# Fitting a nanobody to a helical face of RelE

This site on the addiction module toxin RelE mixes greasy side chains with acidic and polar ones along a helix and a nearby loop. A binder must cover the hydrocarbon without stripping water from charged groups it cannot pair. All structures and binding effects here are inferred by computation, not observed.

Target sequence: MREIDITEECLEFIDKQDDRVSLKFFQLIEVIGEIKIVNSNFLKKLQSTQFYELRIKAGNEYRIVIFAIDHLNFAECTKAVCLCGFQKKGTKDYKKVIKQAERILEDYQKEK

Starting nanobody (VHH): QVQLVESGGGLVRTGGSLRLSCAASGSSSIILAAKWYRQAPGLQREWIATIIGNDYIEYASSVEGRFTGSRENEETVYLYLNNLEPEDTAVYYCEVFIYKDLKYYWGQGTQVTVSS

The predicted pose of the binder on its target:
């Protein structure tokens, strides 16, 4: 019920990971595309930002930064985009990731 | 190429049960998601269940409580049909999303016939 787009930047990140991560990523993409209310174990709002994070556990922990294009509330949005990803190691450094995600979103919106 | 083999259909009396199977074959045929449909003669295809990994299962209201979807392994999904009624008579199809090429594939269908 929800269209999920994936940027080249996000795909490049996923392609660098092993198959366990890639398999789980695409499985979770189907989950967030089909399910209106996504379990917070998989998808969480990044507080004080315009983004959500998709949470992938496949040996290590990974995060994908997501923007809900047509609605602030993910449950109500019909279109979202995966912008970039990172491996979560210990204490998170979201400042740099959010700045990266903002830059990628700006480019995405210009290209349509 | 990926091939889907549906099986488990047949003739059963009202109140009976069947287990349908949908198996993907071919190199690296990991099923990410599976959808079950059915089509009775002269009717439109009806969605009946969706299974995504181990995290999500949803049923159409017409079969909820009677049908149960499950995943055998990465290449095989099941649909358990319980308390069958004559109106459940249809060809049952699976549509699966395969990891290797990120495409949906359809099976050819398996006939379920429920007699009075």

Numbering runs sequentially along each chain, with no antibody scheme. Substitutions are always in the binder, and each variant is compared with the parent sequence, the best design so far.

## CDR loops along the helix

The first substitution is Y to F at position 99 in CDR3, where the tyrosine hydrogen-bonds to target S22 and rests against S22 and L23. It is likely a setback. No reliable binding pose emerges, so the lost hydroxyl may matter in this starting context.

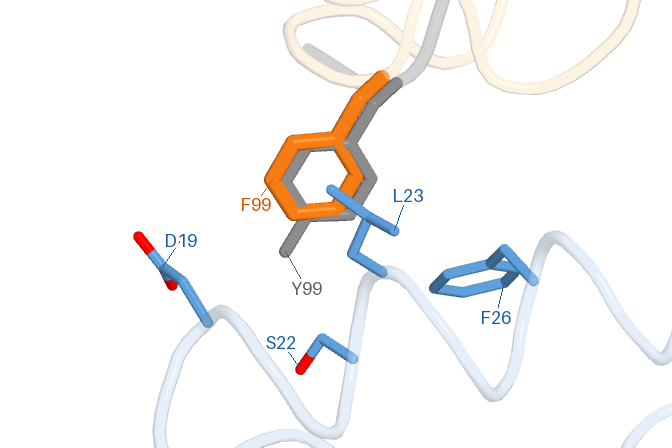
Y to F at position 99 near target D19, S22, L23 and F26, with the old side chain gray, the new one orange and target residues blue. Here and below, any dashes link polar atoms that lie close in one sampled model; the description keeps to bonds found in a majority of the models.

The next variant combines L to F at position 32, G to N at 53 and Y to Q at 104. The leucine contacts target L23, F26 and Q27, the glycine grazes Q27, and the tyrosine hydrogen-bonds to E30. This binder is predicted to underperform the parent sequence. Its placement is uncertain, and no single substitution can be blamed.

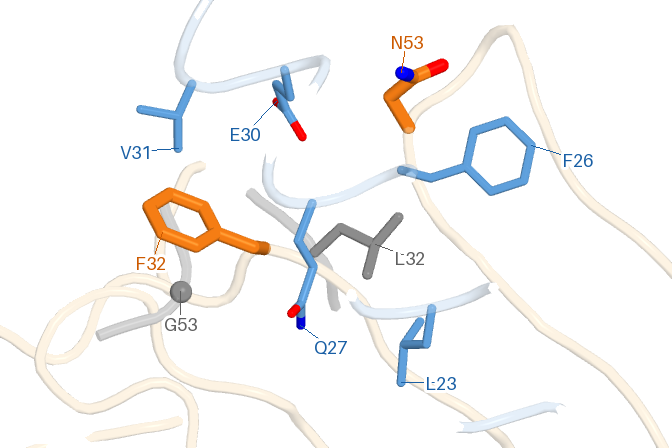
L to F at position 32 and G to N at 53, near target L23, F26, Q27 and E30.

L to I at position 32 alters only the CDR1 residue lying against target L23, F26 and Q27. Predicted binding is far stronger, and this becomes the parent sequence. Isoleucine keeps target F26 and Q27 but leaves L23, while binder Y99 gains contact with target D19 and F26. Branching nearer the backbone may help the loops settle against the helix.

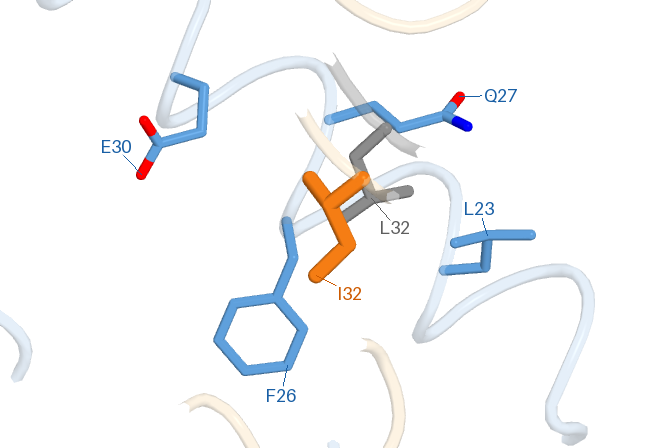
L to I at position 32, near target L23, F26, Q27 and E30.

Next come E to Y at position 58, Y to H at 99 and D to T at 101. The glutamate sits near the like-charged target E34. The tyrosine touches target D19, S22, L23 and F26, hydrogen-bonding to the first two, and the aspartate has no lasting contact. The prediction improves, and all three are carried forward.

Binder Y58 now lies against target E34 and I35, H99 hydrogen-bonds to target S22 and the L23 backbone, and T101 stays unengaged. Removing two acids may suit this acidic site, but the contributions cannot be separated.

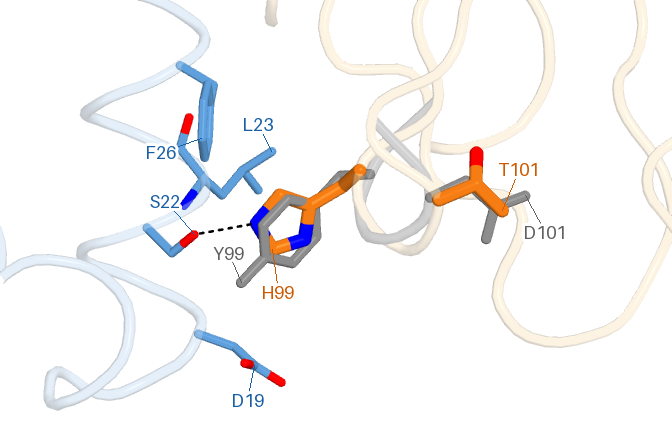
Y to H at position 99 and D to T at 101, near target D19, S22, L23 and F26.

## Around target Q27 and E30

A to H at position 33 enlarges a small CDR1 residue that touches target E30. It is likely a large setback. Histidine hydrogen-bonds to target E30, but binder Y104 loses its own bond to that glutamate, suggesting that the ring crowds the space.

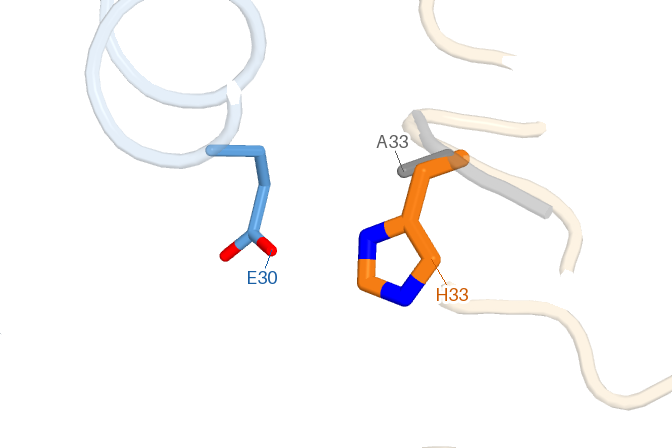
A to H at position 33, near target E30.

Y to R at position 104 replaces that CDR3 hydrogen-bond partner of target E30. This binder is expected to outbind the parent sequence and takes its place. Arginine forms a salt bridge with target E30, and positive charge beside the acid plausibly explains the gain.

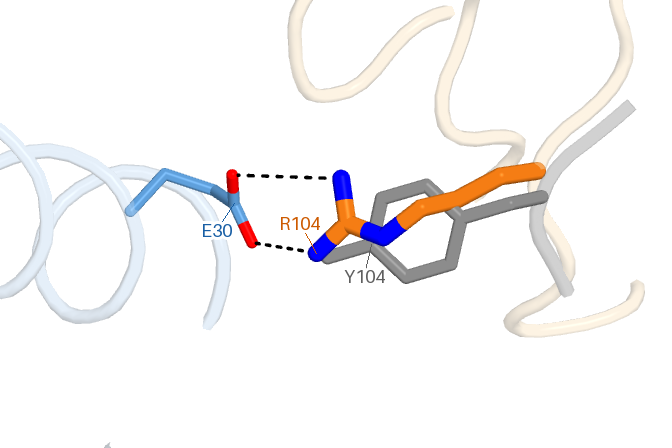
Y to R at position 104, near target E30.

G to S at position 53 adds a side chain where CDR2 only brushes target Q27. Modelled binding is on par with the parent sequence, which stays. Serine finds no steady partner. The backbones of binder I32 and I52 gain hydrogen bonds to target Q27, but Y56 leaves target L28, so the changes may cancel.

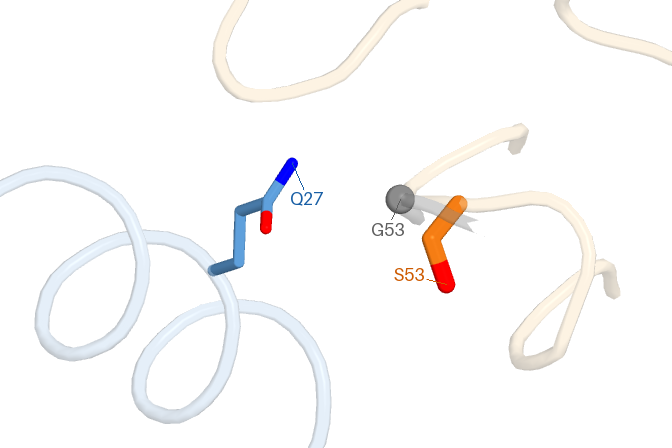
G to S at position 53, near target Q27.

## The two ends of the helical patch

H to F at position 99 replaces a ring that touches target D19, S22 and L23 and makes two hydrogen bonds. The computed result is a tie, and histidine stays. Phenylalanine covers the same residues plus target F26. In this background, broader ring contact apparently compensates for the missing bonds.

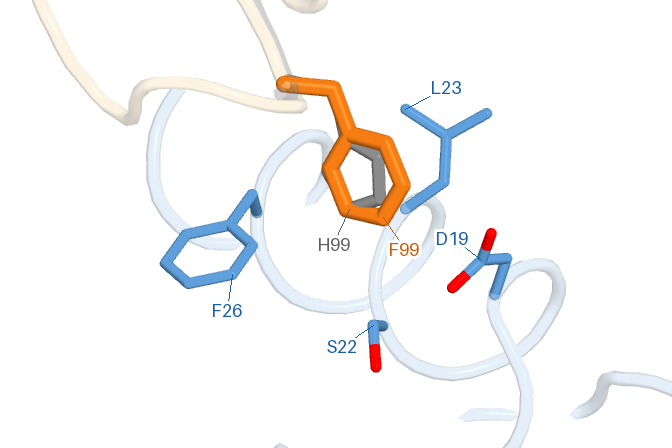
H to F at position 99, near target D19, S22, L23 and F26.

Y replaces I at position 52, a CDR2 residue nestled against target Q27, E30 and V31. This is likely a large setback. Tyrosine hydrogen-bonds to target E34 and, through its backbone, to Q27, but binder A33 loses target E30 and Y56 loses L28. Its bulk probably disturbs the neighboring fit.

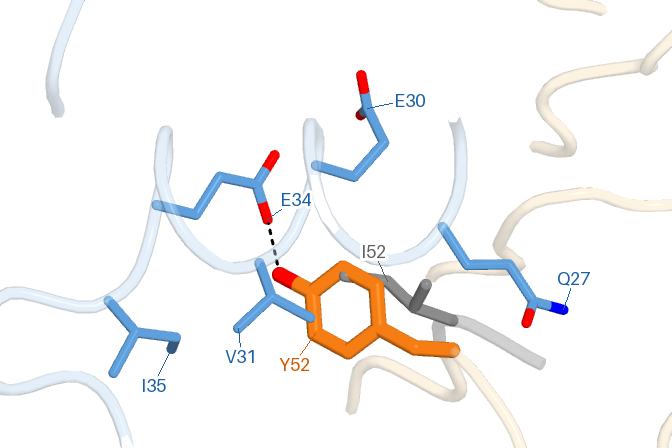
I to Y at position 52, near target Q27, E30, V31, E34 and I35.

I to R at position 52 puts a charge at the same contact with target Q27, E30 and V31. This binder is predicted to fall far short of the parent sequence. No dependable pose is found. Despite the nearby acids, this spot seems to need a compact hydrophobic group.

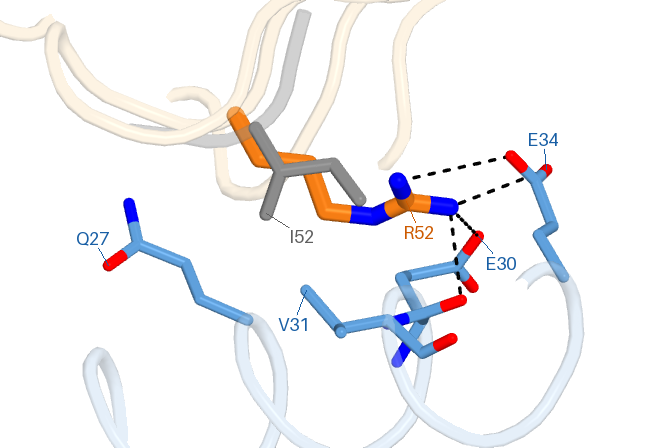
I to R at position 52, near target Q27, E30, V31 and E34.

H to V at position 99 removes the ring beside target D19, S22 and L23. Predicted binding is weaker. Valine only skims target L23 and F26, and is probably too short to cover this patch.

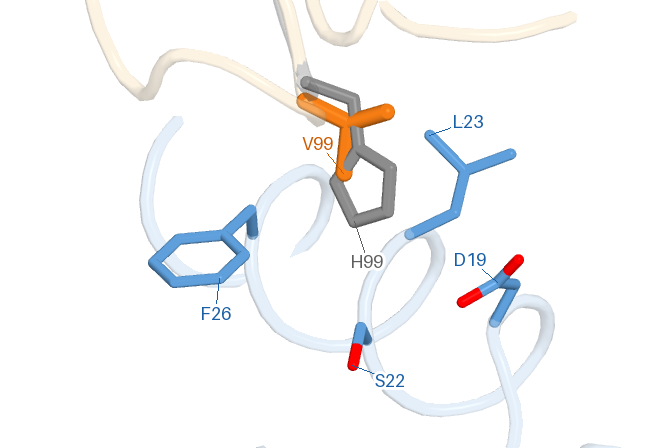
H to V at position 99, near target D19, S22, L23 and F26.

I to L at position 32 restores the original residue where isoleucine meets target F26 and Q27. The prediction is far worse. Leucine touches target L23 and F26 but loses Q27. Since the two are isomers, shape is the likely cause.

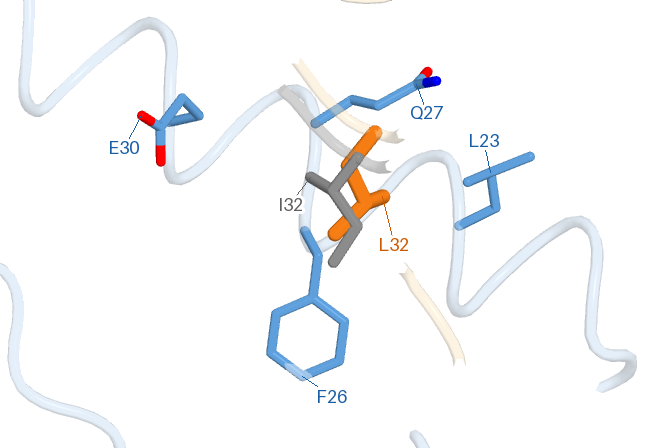
I to L at position 32, near target L23, F26, Q27 and E30.

Y to N at position 58 removes a CDR2 ring resting on target I35. It is likely a wash, and tyrosine stays. Asparagine makes no lasting contact, while binder Y56 shifts from target L28 and F42 to I35. The ring at 58 therefore seems dispensable.

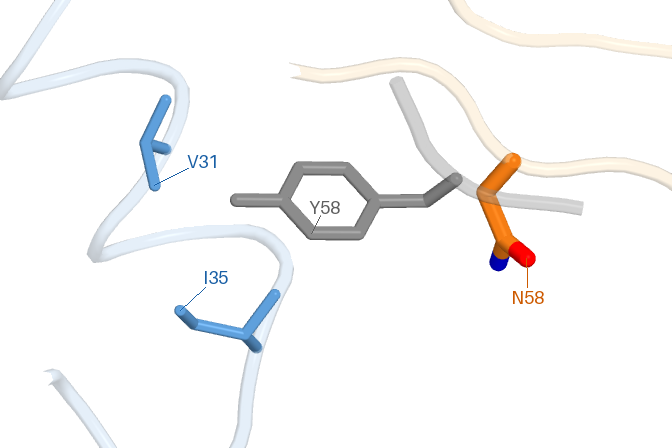
Y to N at position 58, near target V31 and I35.

## CDR3 and its neighbors

H to S at position 99 puts a small polar group in place of the ring that hydrogen-bonds to target S22 and L23. This binder is expected to underperform the parent sequence. Serine scarcely reaches target L23, and a new salt bridge from binder K100 to target D19 evidently cannot offset the lost coverage.

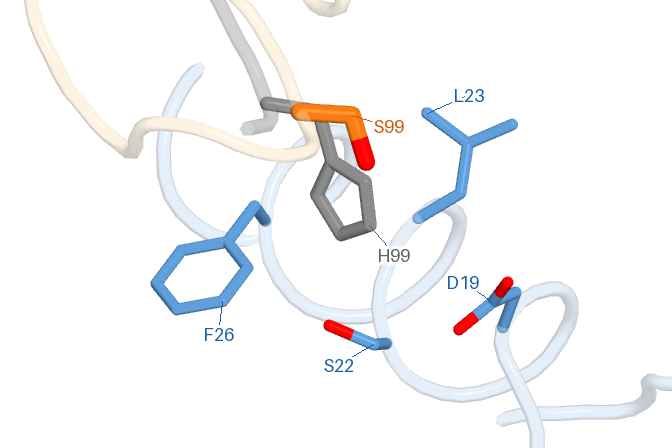
H to S at position 99, near target D19, S22, L23 and F26.

Another variant joins Y to V at position 56, H to N at 99 and R to H at 104. The tyrosine covers target L28, V31 and F42, the histidine meets D19, S22 and L23, and the arginine pairs with E30. Modelled binding is far weaker. Valine only grazes target V31 and I35, asparagine keeps just L23, and the new histidine has no steady partner. Any of these losses could contribute.

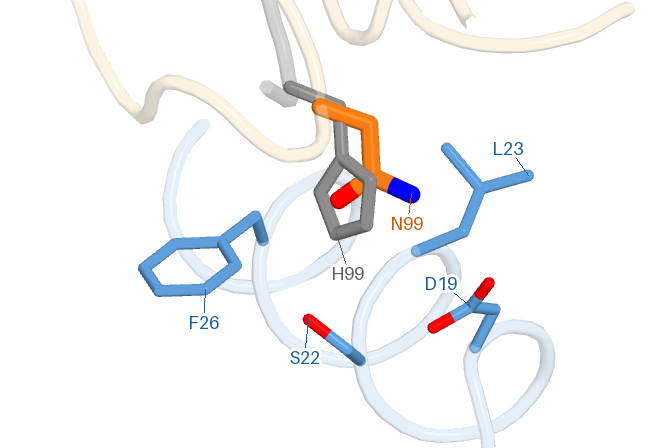
H to N at position 99, near target D19, S22, L23 and F26.

R to K at position 104 changes the residue salt-bridged to target E30. The computed outcome is equivalent, and arginine stays. Lysine holds no steady contact, so nearby positive charge may matter more than a fixed salt bridge.

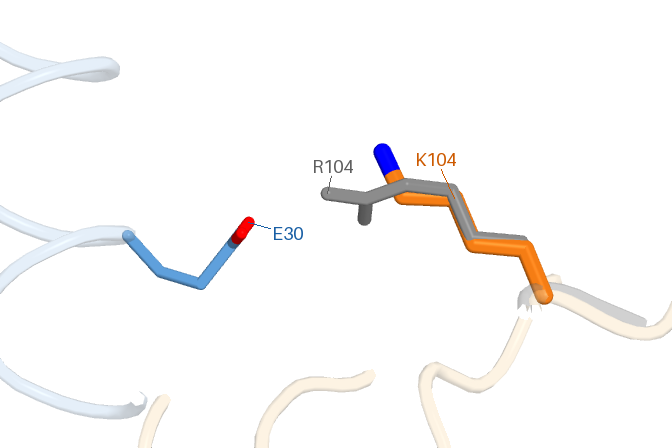
R to K at position 104, near target E30.

F to T at position 97 shrinks a ring lying against target E30. It is likely a setback. Threonine hardly reaches that glutamate, and binder R104 loses its salt bridge. The ring may both cover target E30 and help position the charge beside it.

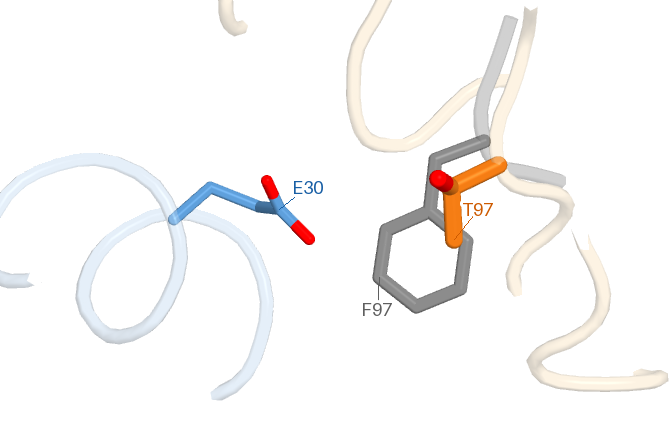
F to T at position 97, near target E30.

L to P at position 102 replaces a hydrophobic contact with target F26. This binder is predicted to do far worse than the parent sequence. Proline has no lasting target contact, and its rigid backbone may also distort CDR3.

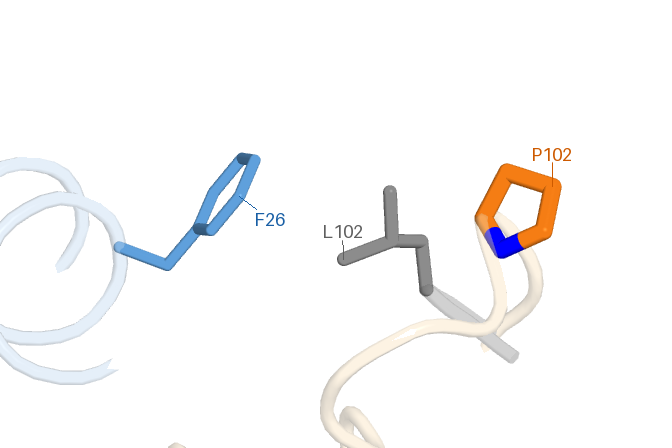
L to P at position 102, near target F26.

## What RelE asks of a binder

The best design carries I32, Y58, H99, T101 and R104. It has a confidently modelled interface and is predicted to bind far better than the starting nanobody.

Final sequence: QVQLVESGGGLVRTGGSLRLSCAASGSSSIIIAAKWYRQAPGLQREWIATIIGNDYIYYASSVEGRFTGSRENEETVYLYLNNLEPEDTAVYYCEVFIHKTLKRYWGQGTQVTVSS

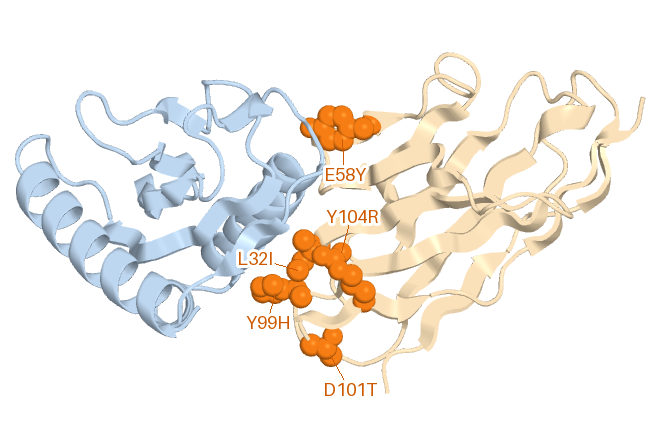
The final complex, with the target pale blue, the binder pale orange and side chains that differ from the start as orange spheres.

The predictions favor close-fitting hydrophobic side chains along the helix: binder I32 against target F26 and Q27, I52 against Q27, E30 and V31, and L102 against F26. At position 99 they favor a ring, H or F in the later background, over small V or S.

Around target E30 they favor a small residue at binder position 33, a ring at 97 and a positive charge at 104. Binder K35 and T50 also meet target E34, and Y56 covers target L28, V31 and F42, though none is tested alone. Positions 53 and 58 tolerate the small polar residues tried singly.

The predictions argue against leucine at 32, histidine at 33, long or bulky residues at 52 and proline at 102. On this surface, an added hydrogen bond is not expected to repay a disturbed fit.